# Annotated walk-through: a nanobody against a DUF2188 domain-containing protein

The target is a DUF2188 domain-containing protein from Actinomycetes; the sequence shown may be only one domain of it.

Target sequence: MPGRPDPAGTSEGPAGGAAADAPWTWRYETADGHVTGHSETFDSQSDAETWLGTEFEDLLEHGVDKVTLLEGERVAYGMSLHES

Starting nanobody sequence: QVQLQESGGGLVQPGGSLRLSCAASGRTDNVIQDSWFRQAPGKEREFVAVAFPSIGRIFYADSVQGRFTVSRDDAKNTVYLQMNSLKPEDTAVYYCAIALLDSYGDAPHYWGQGTQVTVSS

Predicted complex (target, then binder):
Amino acid sequence: MPGRPDPAGTSEGPAGGAAADAPWTWRYETADGHVTGHSETFDSQSDAETWLGTEFEDLLEHGVDKVTLLEGERVAYGMSLHES
Amino acid sequence: QVQLQESGGGLVQPGGSLRLSCAASGRTDNVIQDSWFRQAPGKEREFVAVAFPSIGRIFYADSVQGRFTVSRDDAKNTVYLQMNSLKPEDTAVYYCAIALLDSYGDAPHYWGQGTQVTVSS
């Protein structure tokens, strides 16, 4: 979530913030920063993250080095799929 | 309900180390991921690390790769962030979070209140 988390200690509730209506996707990138594709869309951040946990090995096999989590066009975060 | 409590923050010199703890009360075997984020004043929250317990993988932000290590003590229901070779740019409030699968099939994130880390001489 951008900014600090809510005091309630949970992610955005069912209504979410302004970005709750936007689909979540992973953007696929090479180590050089070239975009090579996107995942299917997900209804929530947790769904996207769970999907990545099952799919990252296939992404690596297909030449994806890094992924960036997007909510619509907003960048949530990115990470390398490589160990260490 | 799950409650998270971070600890271990403080003031440290550049090049120093700190170990943050994230103790979960009521943490269950339905945790699908553990994560750390940080937020410096005036900046957006930045990803630090995410662990996927079911597959034994931990992913790190490029800015902390090789310096920070996530570990877990299941007996204490606690996740740690070991931070080595600290730099002034690591100064931030650090938050832990978990995604916990609920009975509706959703996995909402639960967040701690944060712990301040300040790297300064």
């Amino acid at each position: 979530m951008p900014g600090r988390p809510d005091p309630a200690g949970t992610s955005e509730g069912p209504a979410g913030g302004a970005a709750a209506d936007a689909p979540w996707t992973w953007r696929y990138e090479t180590a050089d920063g070239h975009v090579t594709g996107h995942s299917e869309t997900f209804d929530s951040q947790s769904d996207a993250e769970t999907w990545l946990g099952t799919e990252f090995e296939d992404l690596l096999e297909h030449g994806v080095d890094k992924v960036t989590l997007l909510e619509g066009e907003r960048v949530a975060y990115g990470m390398s799929l490589h160990e260490s | 309900q799950v409650q998270l409590q971070e600890s271990g923050g403080g003031l440290v010199q550049p090049g120093g180390s700190l170990r943050l703890s994230c103790a979960a009360s009521g943490r269950t075997d339905n945790v699908i991921q553990d994560s750390w984020f940080r937020q410096a004043p005036g900046k957006e929250r930045e990803f630090v690390a995410v662990a996927f317990p079911s597959i034994g993988r931990i992913f790190y932000a490029d800015s902390v790769q090789g310096r920070f290590t996530v570990s877990r003590d299941d007996a204490k229901n606690t996740v740690y962030l070991q931070m080595n070779s600290l730099k002034p740019e690591d100064t931030a409030v650090y938050y832990c979070a978990i995604a916990l699968l609920d009975s509706y099939g959703d996995a909402p994130h639960y967040w701690g209140q944060g712990t301040q880390v300040t790297v300064s001489s």

No binding measurements stand behind this document: the structures and the outcomes alike are computed predictions.

## p.Gln33Tyr + p.His109Arg

Residues are numbered sequentially along each chain, not by an antibody scheme. The first step changes two binder loops at once. Gln33, in CDR1, hydrogen-bonds to the target's Glu49 and rests against it. His109, in CDR3, hydrogen-bonds to the target's Ser46 and Glu49 and lies against Ser46. All three partners are polar or charged, and both target residues are helical.

Predicted affinity rises, and the pair is carried forward. Tyr33 keeps the hydrogen bond to Glu49 and now also touches Thr50. Arg109 forms a salt bridge with Glu49 and reaches Gln45, with a hydrogen bond and close packing. The binder shifts a little: its Ile32 gains contact with Thr50, while Ile55 loses Gly53 and Asp62 loses a salt bridge with the target's Lys66. A likely contributor is the positive charge of arginine facing the negative Glu49, but the two edits arrive together and neither can be credited alone.

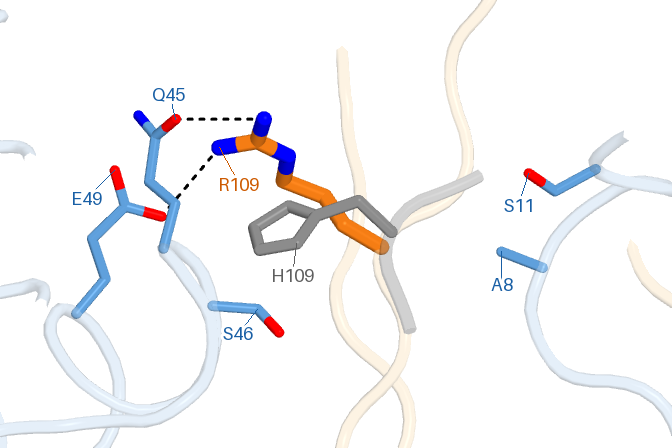
The edit p.His109Arg, with the old side chain in gray, the new one in orange and the target's Gln45, Ser46 and Glu49 in blue. Dashes in these pictures mark polar contacts in a single prediction; a bond that most other predictions lack is treated as absent in the text.

## p.Phe52Tyr

Phe52 sits in CDR2, where its ring lies against the target's Glu49 and Gly53. The edit keeps an aromatic ring and adds a hydroxyl group.

The modelled interface improves by a large margin, and Tyr52 joins the best design so far. It holds the same two neighbors and adds a hydrogen bond to the backbone of Glu49, while the binder again shifts slightly. The probable reason is that the hydroxyl adds a polar contact without giving up the ring.

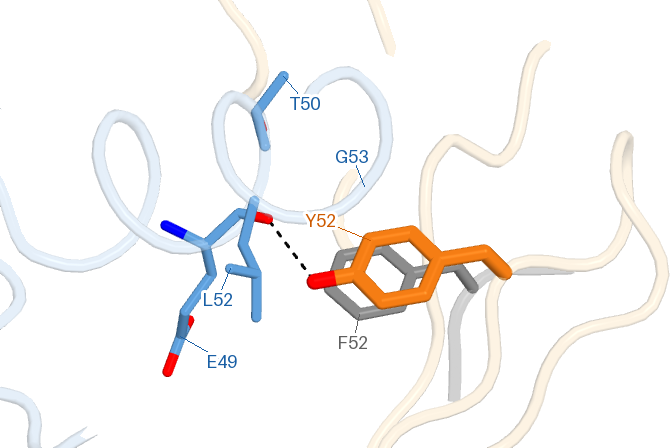
The edit p.Phe52Tyr beside the target's Glu49, Thr50, Leu52 and Gly53.

## p.Arg57Met

Arg57, also in CDR2, does several jobs in the best design so far. It lies against the target's Phe56 and Glu83, and its side chain hydrogen-bonds to the backbone of Leu81 and His82. Methionine is also long and flexible, but it has no charge.

This edit is predicted to diminish binding severely, so Arg57 stays. The model no longer finds a reliable placement for the binder, which leaves no new contacts to interpret. Methionine cannot supply arginine's hydrogen bonds or its positive charge near Glu83, and that loss probably matters here.

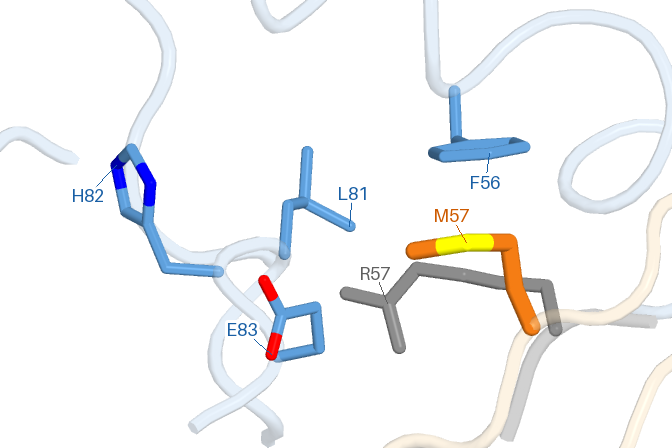
The edit p.Arg57Met beside the target's Phe56, Leu81, His82 and Glu83.

## p.Pro108Tyr

Pro108, in CDR3, only grazes the target's Ser46. Tyrosine is much larger and brings both a ring and a hydroxyl.

By the model, the variant is about as likely to bind as the best design so far, which remains unchanged. Tyr108 finds no lasting contact with the target. The binder shifts, and two contacts with Ser46 disappear: the hydrogen bond from the backbone of Ala107 and the packing of Arg109. The contacts do not explain why these losses carry no predicted cost.

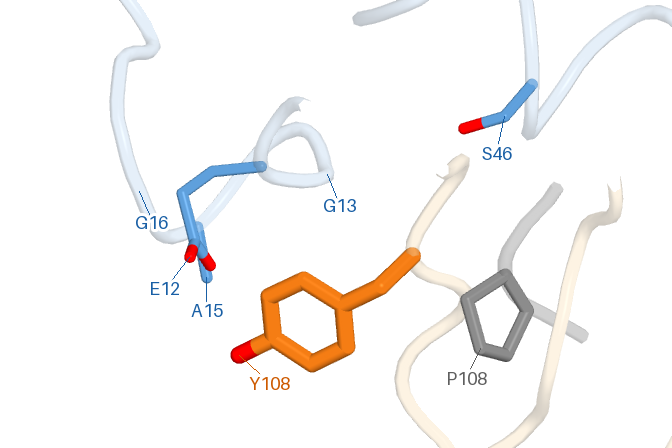
The edit p.Pro108Tyr, with the target's Glu12, Gly13, Ala15, Gly16 and Ser46.

## p.Ile55Pro

Ile55 is a CDR2 residue whose side chain rests against the target's Phe56, a helical aromatic residue. Proline is smaller but still nonpolar.

The edit is predicted to boost binding, and Pro55 is carried forward. Its listed contact is the same as before: it touches Phe56. Proline remains compatible with this greasy neighbor, but the contacts do not show why it should do better than isoleucine.

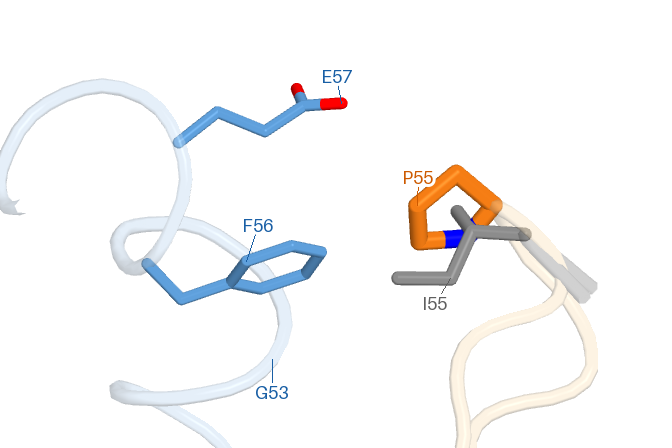
The edit p.Ile55Pro beside the target's Gly53, Phe56 and Glu57.

## p.Tyr52Ile + p.Phe59Lys

Two CDR2 residues change together. Tyr52 hydrogen-bonds to the backbone of the target's Glu49 and lies against Glu49 and Gly53. Phe59 sits among three nonpolar target residues, Phe56, Met79 and Leu81. The edits remove the first ring and its hydroxyl, and replace the second ring with a charged chain.

Predicted affinity falls sharply, and neither edit is kept. No dependable arrangement of the complex emerges. Isoleucine cannot make tyrosine's side-chain hydrogen bond, and lysine's charge suits a nonpolar pocket poorly; either could contribute, and this step cannot separate them.

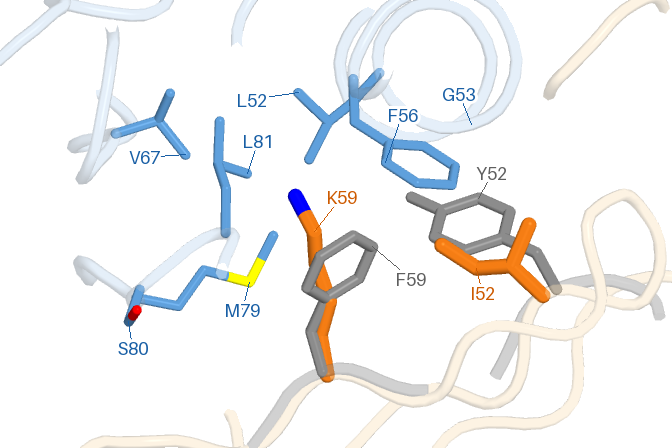
The edits p.Tyr52Ile and p.Phe59Lys, with the variant laid onto the earlier design's pose, near the target's Leu52, Gly53, Phe56, Val67, Met79, Ser80 and Leu81.

## p.Ser54Gly

Ser54 lies in CDR2 between Tyr52 and Pro55 but makes no lasting contact with the target itself. Glycine removes its small polar side chain.

The variant is predicted to bind much worse, and Ser54 is retained. Gly54 touches nothing on the target either, yet the binder moves and its neighbors lose their hold: Pro55 leaves Phe56, and Arg57 gives up its hydrogen bonds to the backbone of Leu81 and His82. The effect therefore appears to be indirect, passing through residues nearby in the loop.

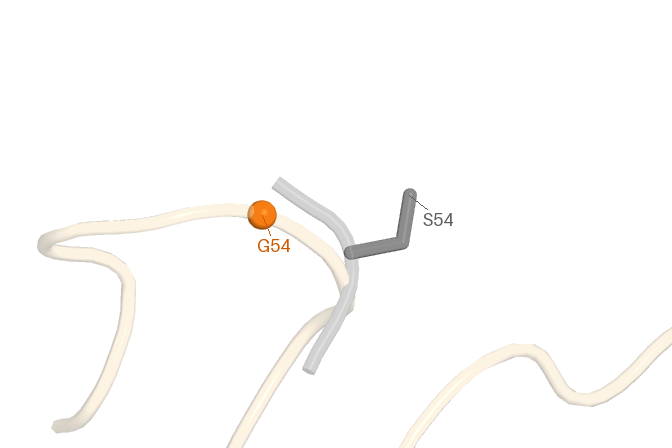
The edit p.Ser54Gly, with no target residue close enough to be drawn.

## p.Pro108Thr

This step returns to CDR3 position 108, where proline now has no lasting contact with the target. Threonine is similar in size but carries a hydroxyl.

Predicted affinity holds steady, and the best design so far keeps its proline. Thr108 also makes no lasting contact, although neighboring Ala107 now touches the target's Ser46. A side chain that does not engage the target plausibly has little influence on the prediction.

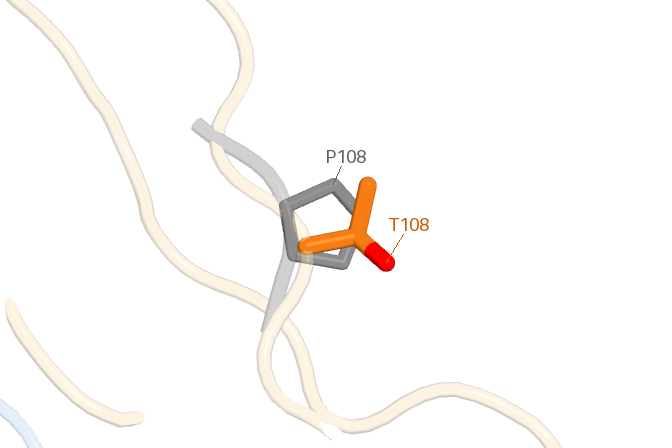
The edit p.Pro108Thr, with no target residue close enough to be drawn.

## p.Asp106Arg

Asp106, in CDR3, has no lasting contact with the target. The edit reverses its charge from negative to positive.

The modelled interface neither improves nor deteriorates noticeably, so Asp106 remains. Arg106 makes no lasting contact either. The likely reason is simply that the new charge does not settle against a partner.

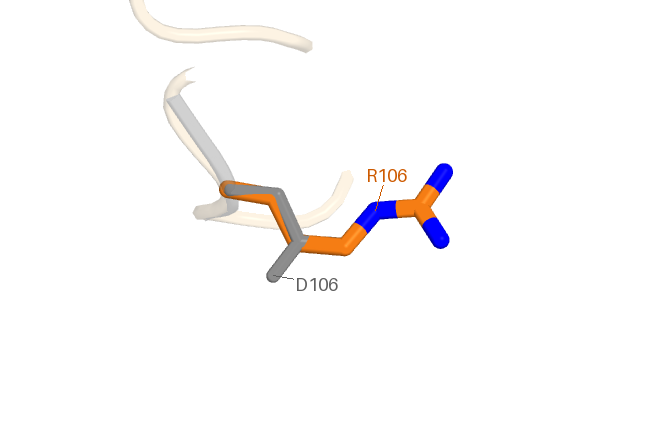
The edit p.Asp106Arg, with the old binder laid onto the new pose and no target residue close enough to be drawn.

## p.Tyr33Leu + p.Ile58Thr

Tyr33 in CDR1 hydrogen-bonds to the target's Glu49 and lies against Glu49 and Thr50. Ile58 in CDR2 has no lasting target contact. One edit takes away a ring and hydroxyl; the other replaces a nonpolar side chain with a smaller, polar one.

The pair is much less likely to bind, by the model, and the best design so far stands. Leu33 still rests against Glu49 but loses the hydrogen bond and Thr50. Thr58 touches nothing on the target. The binder also shifts, costing Val50 its contact with Met79 and Gln65 its hydrogen bond to Ser84. The missing polar contact at position 33 is a reasonable suspect, but a contribution from position 58 cannot be excluded.

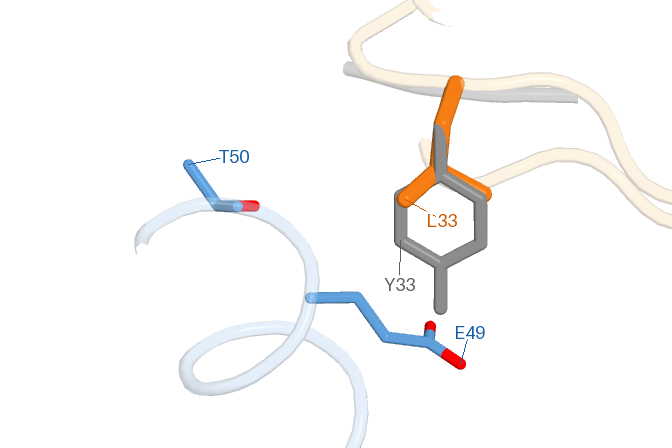
The edit p.Tyr33Leu, with the old binder laid onto the new pose, beside the target's Glu49 and Thr50.

## p.Tyr52Leu + p.Arg109Ile

Both residues meet the target's Glu49. Tyr52 hydrogen-bonds to its backbone and lies against it and Gly53. Arg109 forms a salt bridge with Glu49 and rests against Gln45 and Ser46. Both replacements are nonpolar.

Predicted affinity drops by a wide margin, and both original residues stay. The model offers no trustworthy placement for the variant. Neither leucine nor isoleucine can replace the polar and charged contacts around Glu49, which is a likely problem, though the share owed to each edit is unknown.

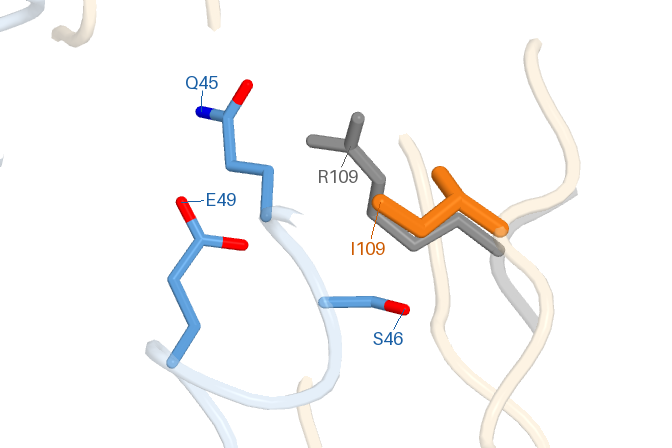
The edit p.Arg109Ile, with the variant laid onto the earlier design's pose, near the target's Gln45, Ser46 and Glu49.

## p.Ser103Leu

Ser103 belongs to CDR3 and makes no lasting contact with the target. Leucine is larger and nonpolar.

The variant is predicted to bind about equally well, and Ser103 is kept. Leu103 does not engage the target either, so its added bulk probably has nothing there to act on.

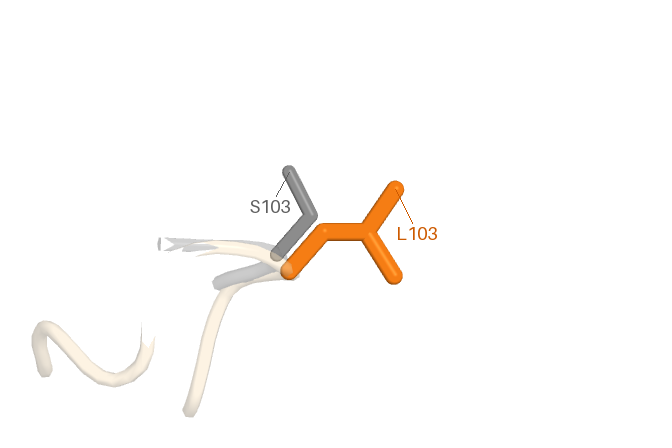
The edit p.Ser103Leu, with the old binder laid onto the new pose and no target residue close enough to be drawn.

## p.Asp106Arg + p.Ala107Arg

Here two neighboring CDR3 residues both become arginine. Asp106 has no lasting target contact, while the backbone of Ala107 hydrogen-bonds to the target's Ser46. That second contact does not come from the alanine side chain.

Predicted affinity is essentially unchanged, and neither edit is carried forward. Arg106 remains without a lasting contact. Arg107 keeps the backbone hydrogen bond, forms a salt bridge with the target's Asp47 and lies against Thr50; the binder's Trp111 also gains Thr10. Meanwhile, Tyr33 loses Thr50 and Gln65 loses its hydrogen bond to Ser84. These gains and losses may offset one another.

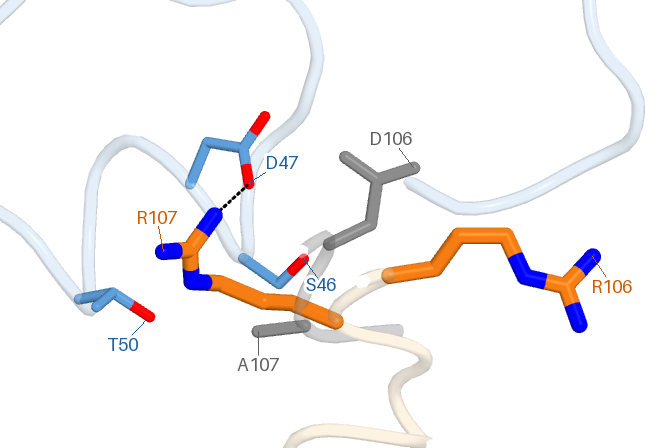
The edits p.Asp106Arg and p.Ala107Arg, with the old binder laid onto the new pose, near the target's Ser46, Asp47 and Thr50.

## p.Tyr33Ile

Tyr33 is edited alone this time. It hydrogen-bonds to the target's Glu49 and lies against Glu49 and Thr50. Isoleucine is nonpolar and has no ring.

The modelled interface deteriorates greatly, and Tyr33 stays. Ile33 still touches both Glu49 and Thr50, but the hydrogen bond is gone and the binder shifts. Nonpolar contact alone is apparently not enough here; losing the polar interaction with Glu49 is the likely weakness.

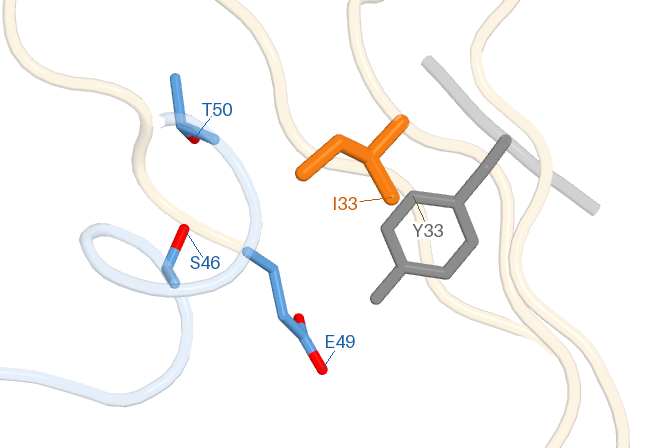
The edit p.Tyr33Ile beside the target's Ser46, Glu49 and Thr50.

## p.Tyr52Glu

Tyr52 is also edited alone. Its side chain hydrogen-bonds to the backbone of the target's Glu49, and it lies against Glu49 and Gly53. Glutamate is polar, but it is negatively charged and has no ring.

This edit is predicted to harm binding badly, so Tyr52 remains. Again, the model cannot place the binder reliably. Putting a negative charge beside the target's own Glu49 probably invites repulsion, on top of the loss of the ring.

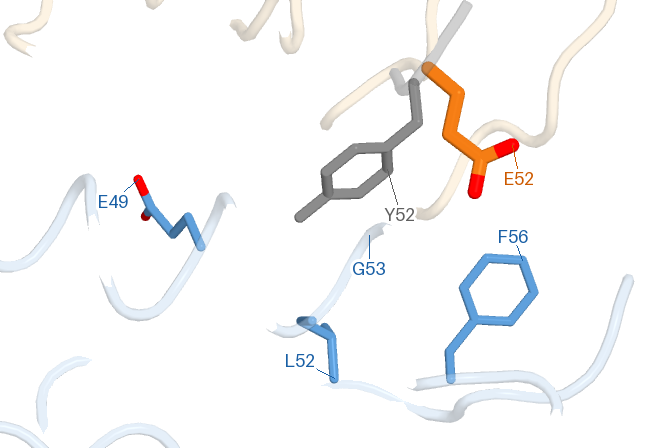
The edit p.Tyr52Glu, with the variant laid onto the earlier design's pose, near the target's Glu49, Leu52, Gly53 and Phe56.

## p.Val50Ile

Val50, in CDR2, rests against the target's Met79, a nonpolar strand residue. Isoleucine has the same character and is slightly larger.

The variant is more likely to bind, by the model, and Ile50 enters the best design so far. It keeps Met79 and also reaches Glu49. The modest increase in nonpolar size plausibly allows the extra contact.

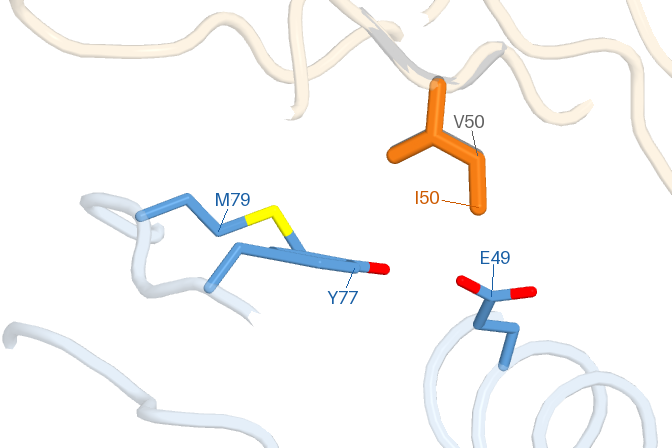
The edit p.Val50Ile, with the old binder laid onto the new pose, near the target's Glu49, Tyr77 and Met79.

## The overall best design

The overall best design carries p.Gln33Tyr, p.Val50Ile, p.Phe52Tyr, p.Ile55Pro and p.His109Arg. Its predicted affinity is far higher than that of the starting nanobody.

Final nanobody sequence: QVQLQESGGGLVQPGGSLRLSCAASGRTDNVIYDSWFRQAPGKEREFVAIAYPSPGRIFYADSVQGRFTVSRDDAKNTVYLQMNSLKPEDTAVYYCAIALLDSYGDAPRYWGQGTQVTVSS

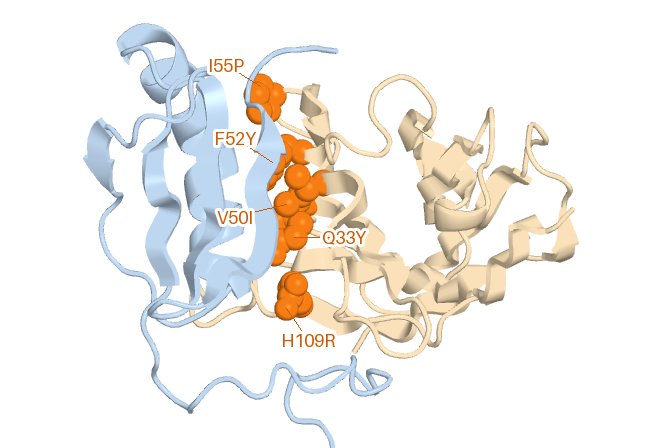
The whole final complex, with the target in pale blue, the binder in pale orange and the side chains that differ from the start as orange spheres.

## What this target wants from a binder

The predictions favor a binder that surrounds the target's Glu49 with aromatic, polar and positively charged groups. Position 33 favors tyrosine: isoleucine alone is far worse, even though it keeps the packing. Position 52 favors an aromatic residue with a hydroxyl. Phenylalanine is workable but weaker, and glutamate alone is far worse. Isoleucine and leucine also fail there, though only alongside other edits. Arginine at position 109 fits the negative Glu49, but its benefit is never isolated.

The rest of CDR2 meets a greasier surface. Position 50 favors a nonpolar side chain, with isoleucine ahead of valine near Met79. Position 55 favors proline over isoleucine beside Phe56, for reasons the contacts leave open. Phe59 suits its nonpolar surroundings, and lysine there is a doubtful choice, though tested only in a pair. Arg57 is worth keeping for its hydrogen bonds to the backbone of Leu81 and His82. Ser54 is worth keeping too: it touches nothing, yet glycine there disrupts its neighbors.

CDR3 positions 103, 106 and 108 tolerate the changes tried, with little predicted gain. Arginine at 107 finds Asp47 without improving the overall prediction, at least alongside the edit at 106. A new contact is therefore not an advantage by itself; it has to come without losing others.